# Fitting a nanobody to a helical patch on a ribosomal L7/L12 domain protein

A helical surface where methionine and small alanines lie among aspartates and arginines poses a mixed chemical problem: a binder has to cover nonpolar side chains while accommodating charges of both signs. The target here, the ribosomal protein L7/L12 C-terminal domain-containing protein of Henriciella mobilis, presented such a site.

Target sequence: MDVYFETIAQTPVLITLAAVALVAYWFGKASGGPAPDRAQEQADIARATRSLTANQKMQIDAAIDARRKIEAIRIMRGATGLGLKQSKEAVDARIRERDLTDKA

Starting nanobody: QVQLQESGGGLVQAGGSLRLSCAASGTILRIYLAGWYRQAPGKEREFVATISSQGRADYADSVKGRFTISRDNAKNTVYLQMNSLKPEDTAVYYCAVPGRSGFSYVYWGQGTQVTVSS

Every structure and every effect on binding came from a computational prediction, not from measurement. Residues are numbered sequentially along each chain, not by an antibody scheme.

Initially, the binder's L33, Y37, P98 and V106 surrounded target M58, while its R56 and D58 formed salt bridges. Each round made replacements in the template, the best design up to that point.

## Round 1: L33M/G35M/P98Y

L33M/G35M/P98Y was disfavored by the calculation. Binder L33 in CDR1 and P98 in CDR3 had rested against target M58 and A62, with G35 just grazing the methionine. The new side chains may have crowded this patch, but no reliable pose emerged to confirm that.

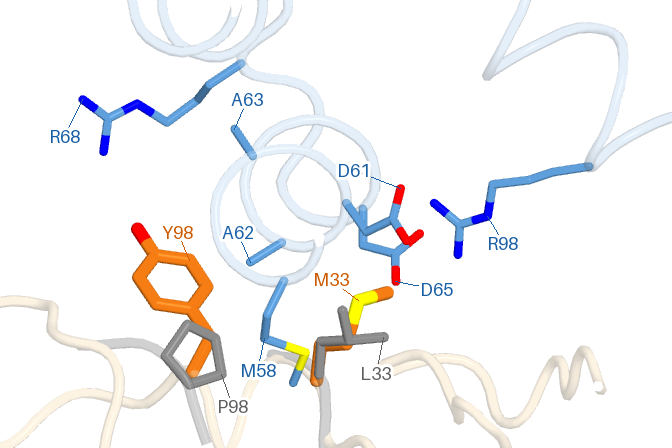
L33M and P98Y are overlaid on the template's pose near target M58, D61 and A62, with old side chains gray, new ones orange and target residues blue. Each close-up shows one of several predicted models, with close polar atoms joined by dashes; a bond that most other predictions lack is treated as absent in the text.

## Round 2: G35R/R100T

G35R/R100T was favored and became the template. Where glycine had offered no side chain, binder R35 lay against target M58 and formed a salt bridge with D61. Binder position 100 only brushed target R68, before and after.

The new bridge plausibly outweighed both the arginine's proximity to target R94 and R98 and the loss of bridges to target D99 and R94, although neither replacement was tested alone.

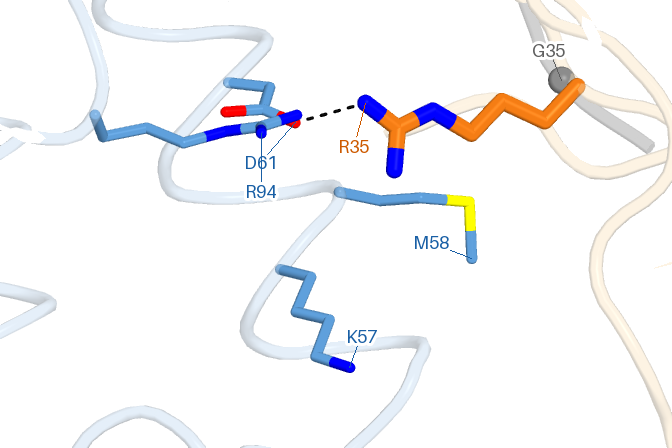
G35R is shown with target K57, M58, D61 and R94.

## Round 3: L33I/R35D/G102A

L33I/R35D/G102A was strongly disfavored, and the variant could not be placed reliably. Aspartate put a negative charge where the binder had paired with target D61, a likely source of repulsion. Reshaping binder L33 over target A62, or enlarging G102 near target I75, may also have contributed.

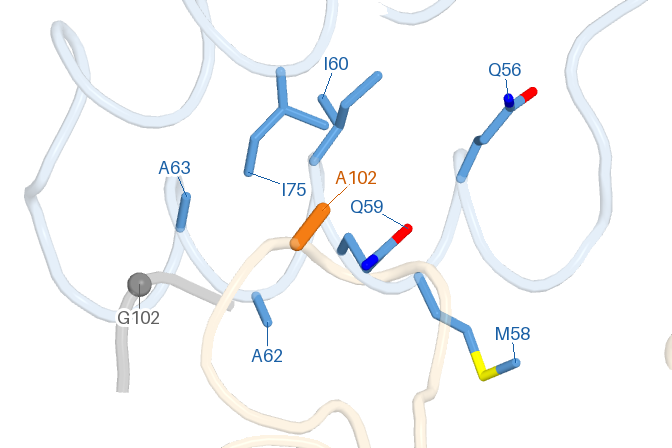
G102A is overlaid on the template's pose with target Q59, A63 and I75.

## Round 4: Y32W/F103I

With Y32W/F103I, the calculation heavily disfavored the design. Binder Y32 had touched target A66, while F103 had spread across target A62, A63, A66, R68 and E71. The new pose was too uncertain to distinguish the effect of enlarging one ring from that of removing the other.

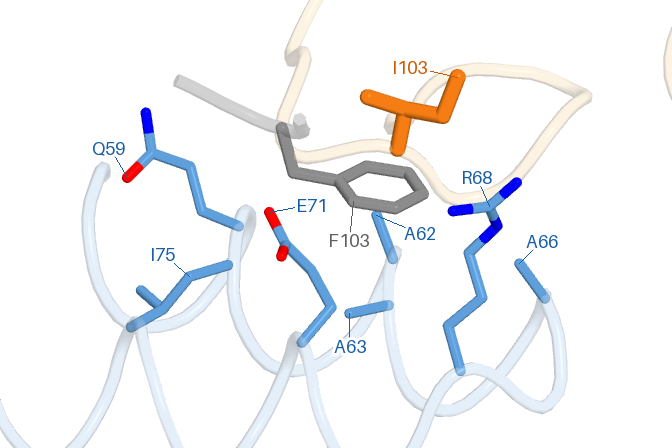
F103I is shown with target A62, A63, A66, R68 and E71.

## Round 5: S53A/D58I

The CDR2 pair S53A/D58I was sharply disfavored, leaving no dependable pose. Binder S53 had only skimmed target D65, and binder D58 had scarcely reached target T101. Such faint contacts did not explain so large a loss.

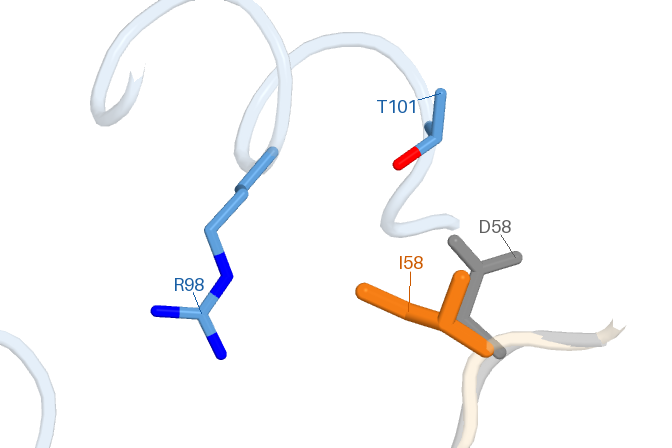
D58I is overlaid on the template's pose near target R98 and T101.

## Round 6: L33K/R56Y

L33K/R56Y was strongly disfavored by the calculation. Lysine brought charge to a position that had covered target D61 and A62, and tyrosine could not keep the salt bridge from binder R56 to target D102. Either might explain why the model found no convincing arrangement.

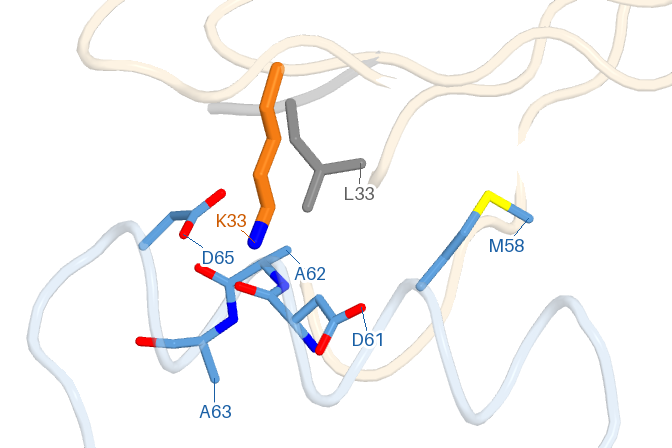
L33K is overlaid on the template's pose near target M58, D61 and A62.

## Round 7: S52N/P98V

S52N/P98V was favored, and both replacements were carried forward. Binder N52 settled against target D65, which the shorter serine had hardly reached. V98 kept proline's contacts with target M58 and A62, and binder L33 regained a contact with that methionine lost in round 2. A closer fit at either position could have supplied the gain.

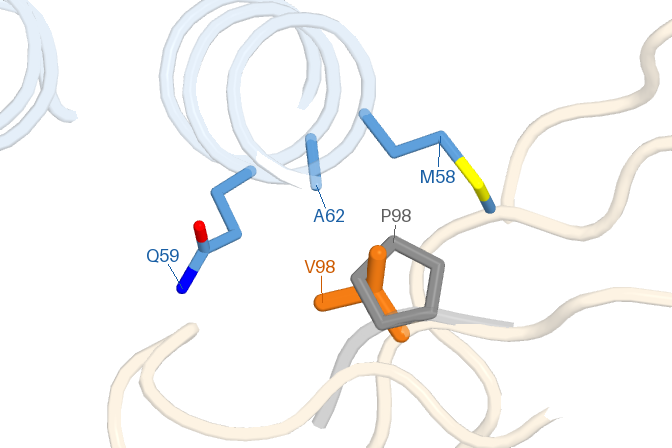
P98V is shown with target M58, Q59 and A62.

## Round 8: L33V/R56W/S104G

L33V/R56W/S104G proved heavily disfavored, with no trustworthy pose. Valine shortened the side chain covering target M58, D61 and A62, and tryptophan removed the charge paired with target D102. Binder S104 had bonded to target Q59 through the backbone, which glycine could in principle still do, though with a more flexible loop.

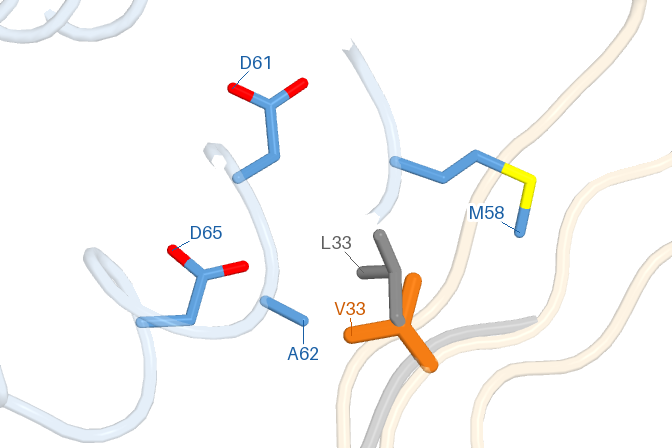
L33V is overlaid on the template's pose near target M58, D61 and A62.

## Round 9: L29N/Y32F/F103L

L29N/Y32F/F103L was favored by the calculation and became the template, in a shifted pose. Binder F32 lay against target A62, D65 and A66, whereas the tyrosine had by then made only glancing contacts. L103 retained target R68 but gave up phenylalanine's other contacts, including a backbone hydrogen bond to target Q59. Binder position 29 had no steady partner in either form.

Losing the hydroxyl may have let the ring at position 32 sit closer to the alanines, offsetting those losses.

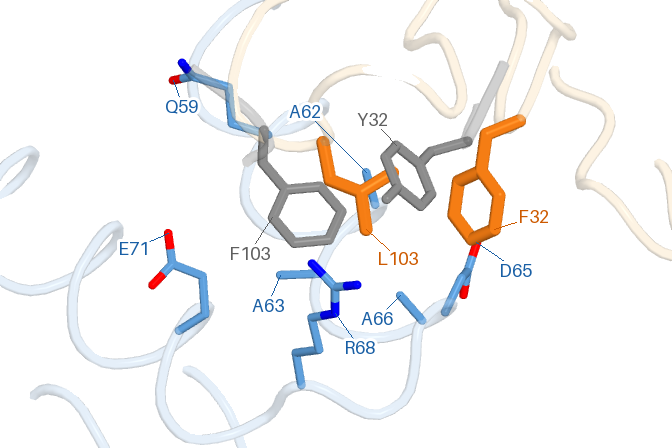
F103L and Y32F are shown with target A62, D65, A66 and R68.

## Round 10: A57T/S101P/Y105K

A57T/S101P/Y105K was essentially neutral, so the template was kept. None of these binder positions engaged the target steadily before or after, which probably explained why even a new proline and a new charge were tolerated.

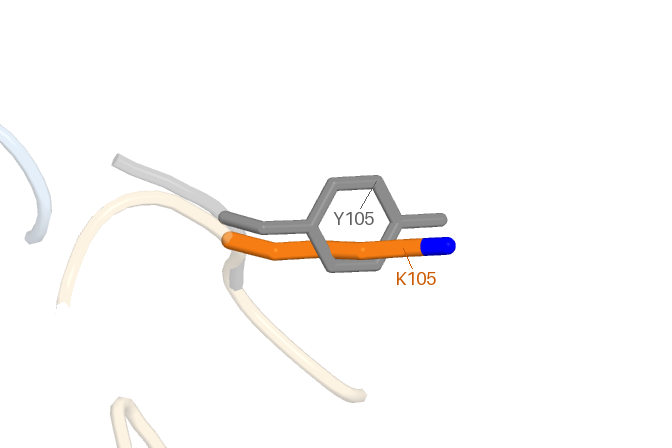
Y105K is shown with no target residue close enough to be drawn.

## Round 11: R56E/D58K/S104R

R56E/D58K/S104R was disfavored, and the pose moved. Binder E56 lost the salt bridge to target D102, while K58 traded contact with target T101 for a place near the like-charged R98. Binder R104 preserved the backbone bond to target Q59, making the charge reversals the likelier cause.

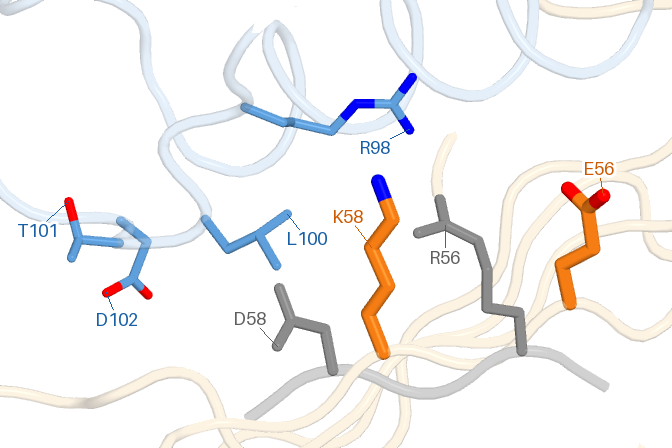
D58K and R56E are shown with target R98, T101 and D102.

## Round 12: R35Y/V97I/V106T

R35Y/V97I/V106T was strongly disfavored and yielded no reliable complex. Tyrosine could not form a salt bridge with target D61, isoleucine added bulk at the edge of target M58, and threonine introduced a hydroxyl where valine had met target N55 and M58. Their separate costs remained unknown.

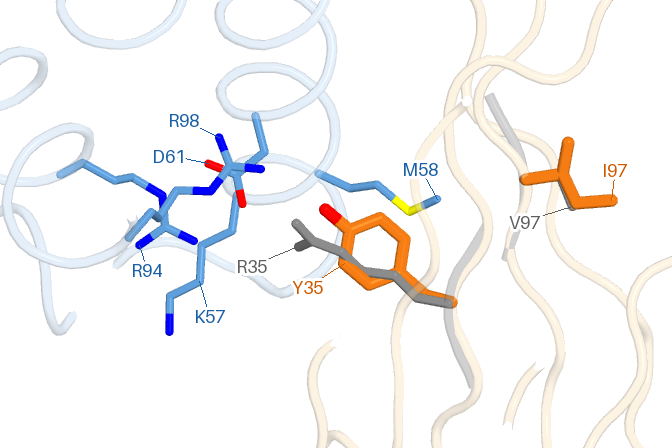
R35Y and V97I are overlaid on the template's pose near target M58 and D61.

## Round 13: A57T/V98I/G102D

With A57T/V98I/G102D, the calculation favored the variant, making it the template. Binder I98 touched target M58 and A62 as valine had, while binder positions 57 and 102 remained without steady contacts. Isoleucine's extra carbon may have filled the space better, but the unchanged contacts left the reason open.

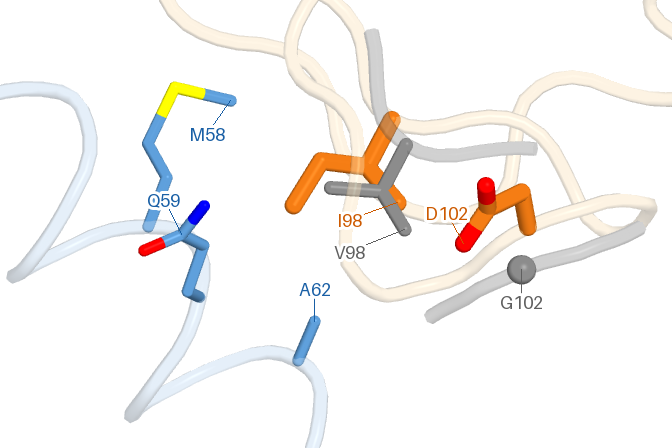
V98I and G102D are shown with target M58, Q59 and A62.

## Round 14: L33Y/V97Y/L103S

L33Y/V97Y/L103S was disfavored by a wide margin. Tyrosines at binder positions 33 and 97 may have overfilled the space around target M58, while serine replaced a leucine that only brushed target A62, A66 and R68. Without a credible pose, crowding remained a conjecture.

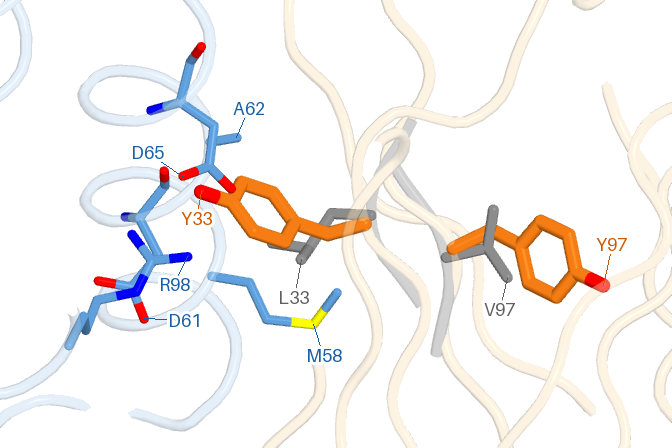
L33Y and V97Y are overlaid on the template's pose near target M58, D61 and A62.

## Round 15: R35K/N52D

R35K/N52D was disfavored by the calculation. Binder K35 still bridged to target D61 but no longer lay against it as arginine had. D52 gained a salt bridge to target R98, yet exchanged asparagine's hydrogen bond to target D65 for a close approach of negative charges. Binder R56 also switched from target D102 to D65. The added bridge apparently did not repay these changes.

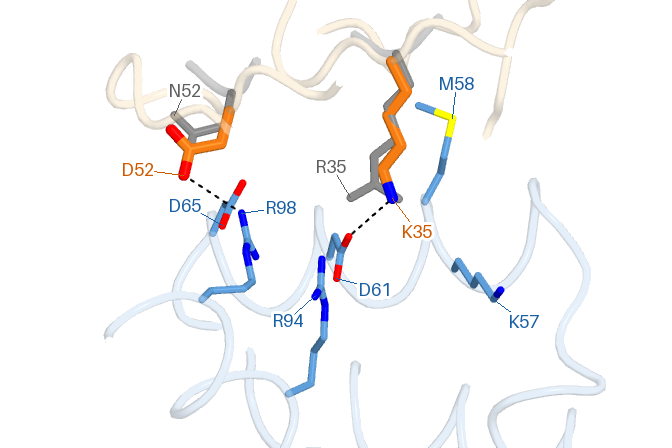
R35K and N52D are shown with target M58, D61, D65 and R98.

## Round 16: R35M/R56S/L103T

R35M/R56S/L103T came out heavily disfavored, its placement uncertain. It removed the binder arginines that had paired with target D61 and D102. That probably mattered more than replacing binder L103, whose contacts had been marginal.

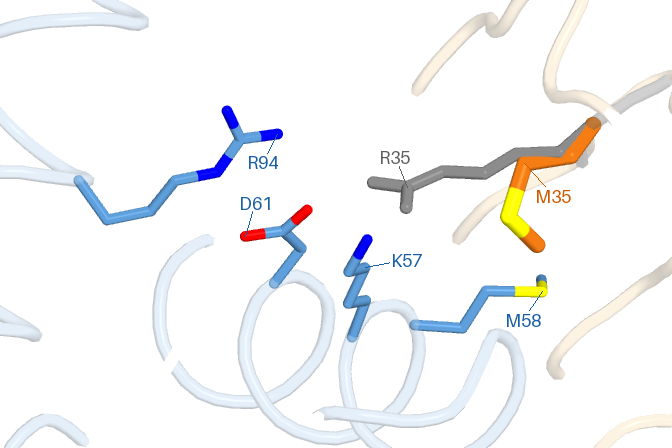
R35M is overlaid on the template's pose near target M58, D61 and R94.

## Round 17: N29S/R35G/I98L

N29S/R35G/I98L was disfavored, leaving the template unchanged. Binder L98 maintained contact with target M58 and A62, and position 29 still had no steady partner. Glycine at 35 surrendered the bridge to target D61, which now lay near the binder's like-charged D58. As in round 2, this suggested that the arginine mattered.

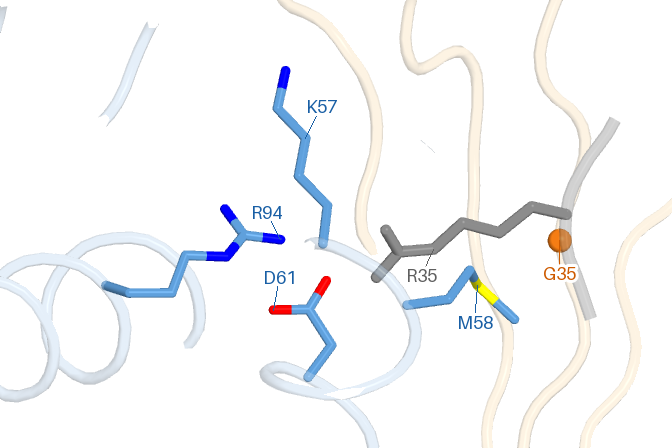
R35G is shown with target K57, M58, D61 and R94.

## The resulting design: L29N/Y32F/G35R/S52N/A57T/P98I/R100T/G102D/F103L

The best design was the template from round 13, which built on rounds 2, 7 and 9. The calculation strongly favored it over the starting nanobody and predicted its interface with confidence.

Final sequence: QVQLQESGGGLVQAGGSLRLSCAASGTINRIFLARWYRQAPGKEREFVATINSQGRTDYADSVKGRFTISRDNAKNTVYLQMNSLKPEDTAVYYCAVIGTSDLSYVYWGQGTQVTVSS

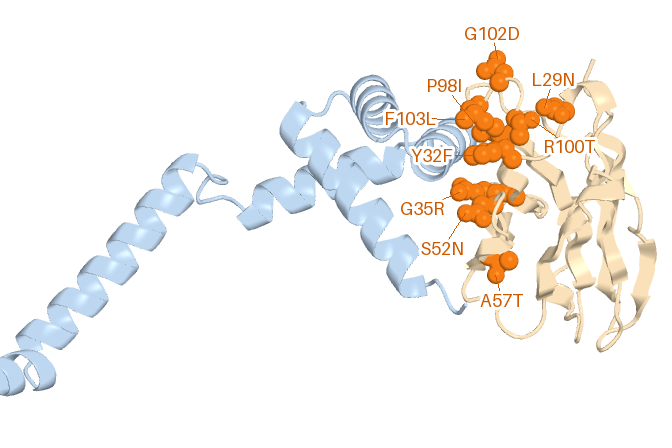
The whole final complex is shown with the target pale blue, the binder pale orange and side chains that differ from the start as orange spheres.

## What this target wanted from a binder

The predictions favored nonpolar cover for target M58, A62 and A66: binder F32, L33, A96 and V106, with a branched aliphatic residue such as isoleucine at 98. The binder's framework residues Y37 and W108 extended that cover to target A54.

Around this core, they favored arginines at binder positions 35 and 56 for target D61 and D102, and a neutral hydrogen-bonding asparagine at 52 for target D65. Hydrogen bonds from binder W108 to target N55, and through the backbone from binder S104 to target Q59, completed the interface.

The calculation disfavored every variant that replaced binder L33, R35 or R56, enlarged V97 or altered D58, as well as the one that put an acid at 52. Because replacements always came in groups, these patterns marked changes to avoid without establishing the cost of any single one.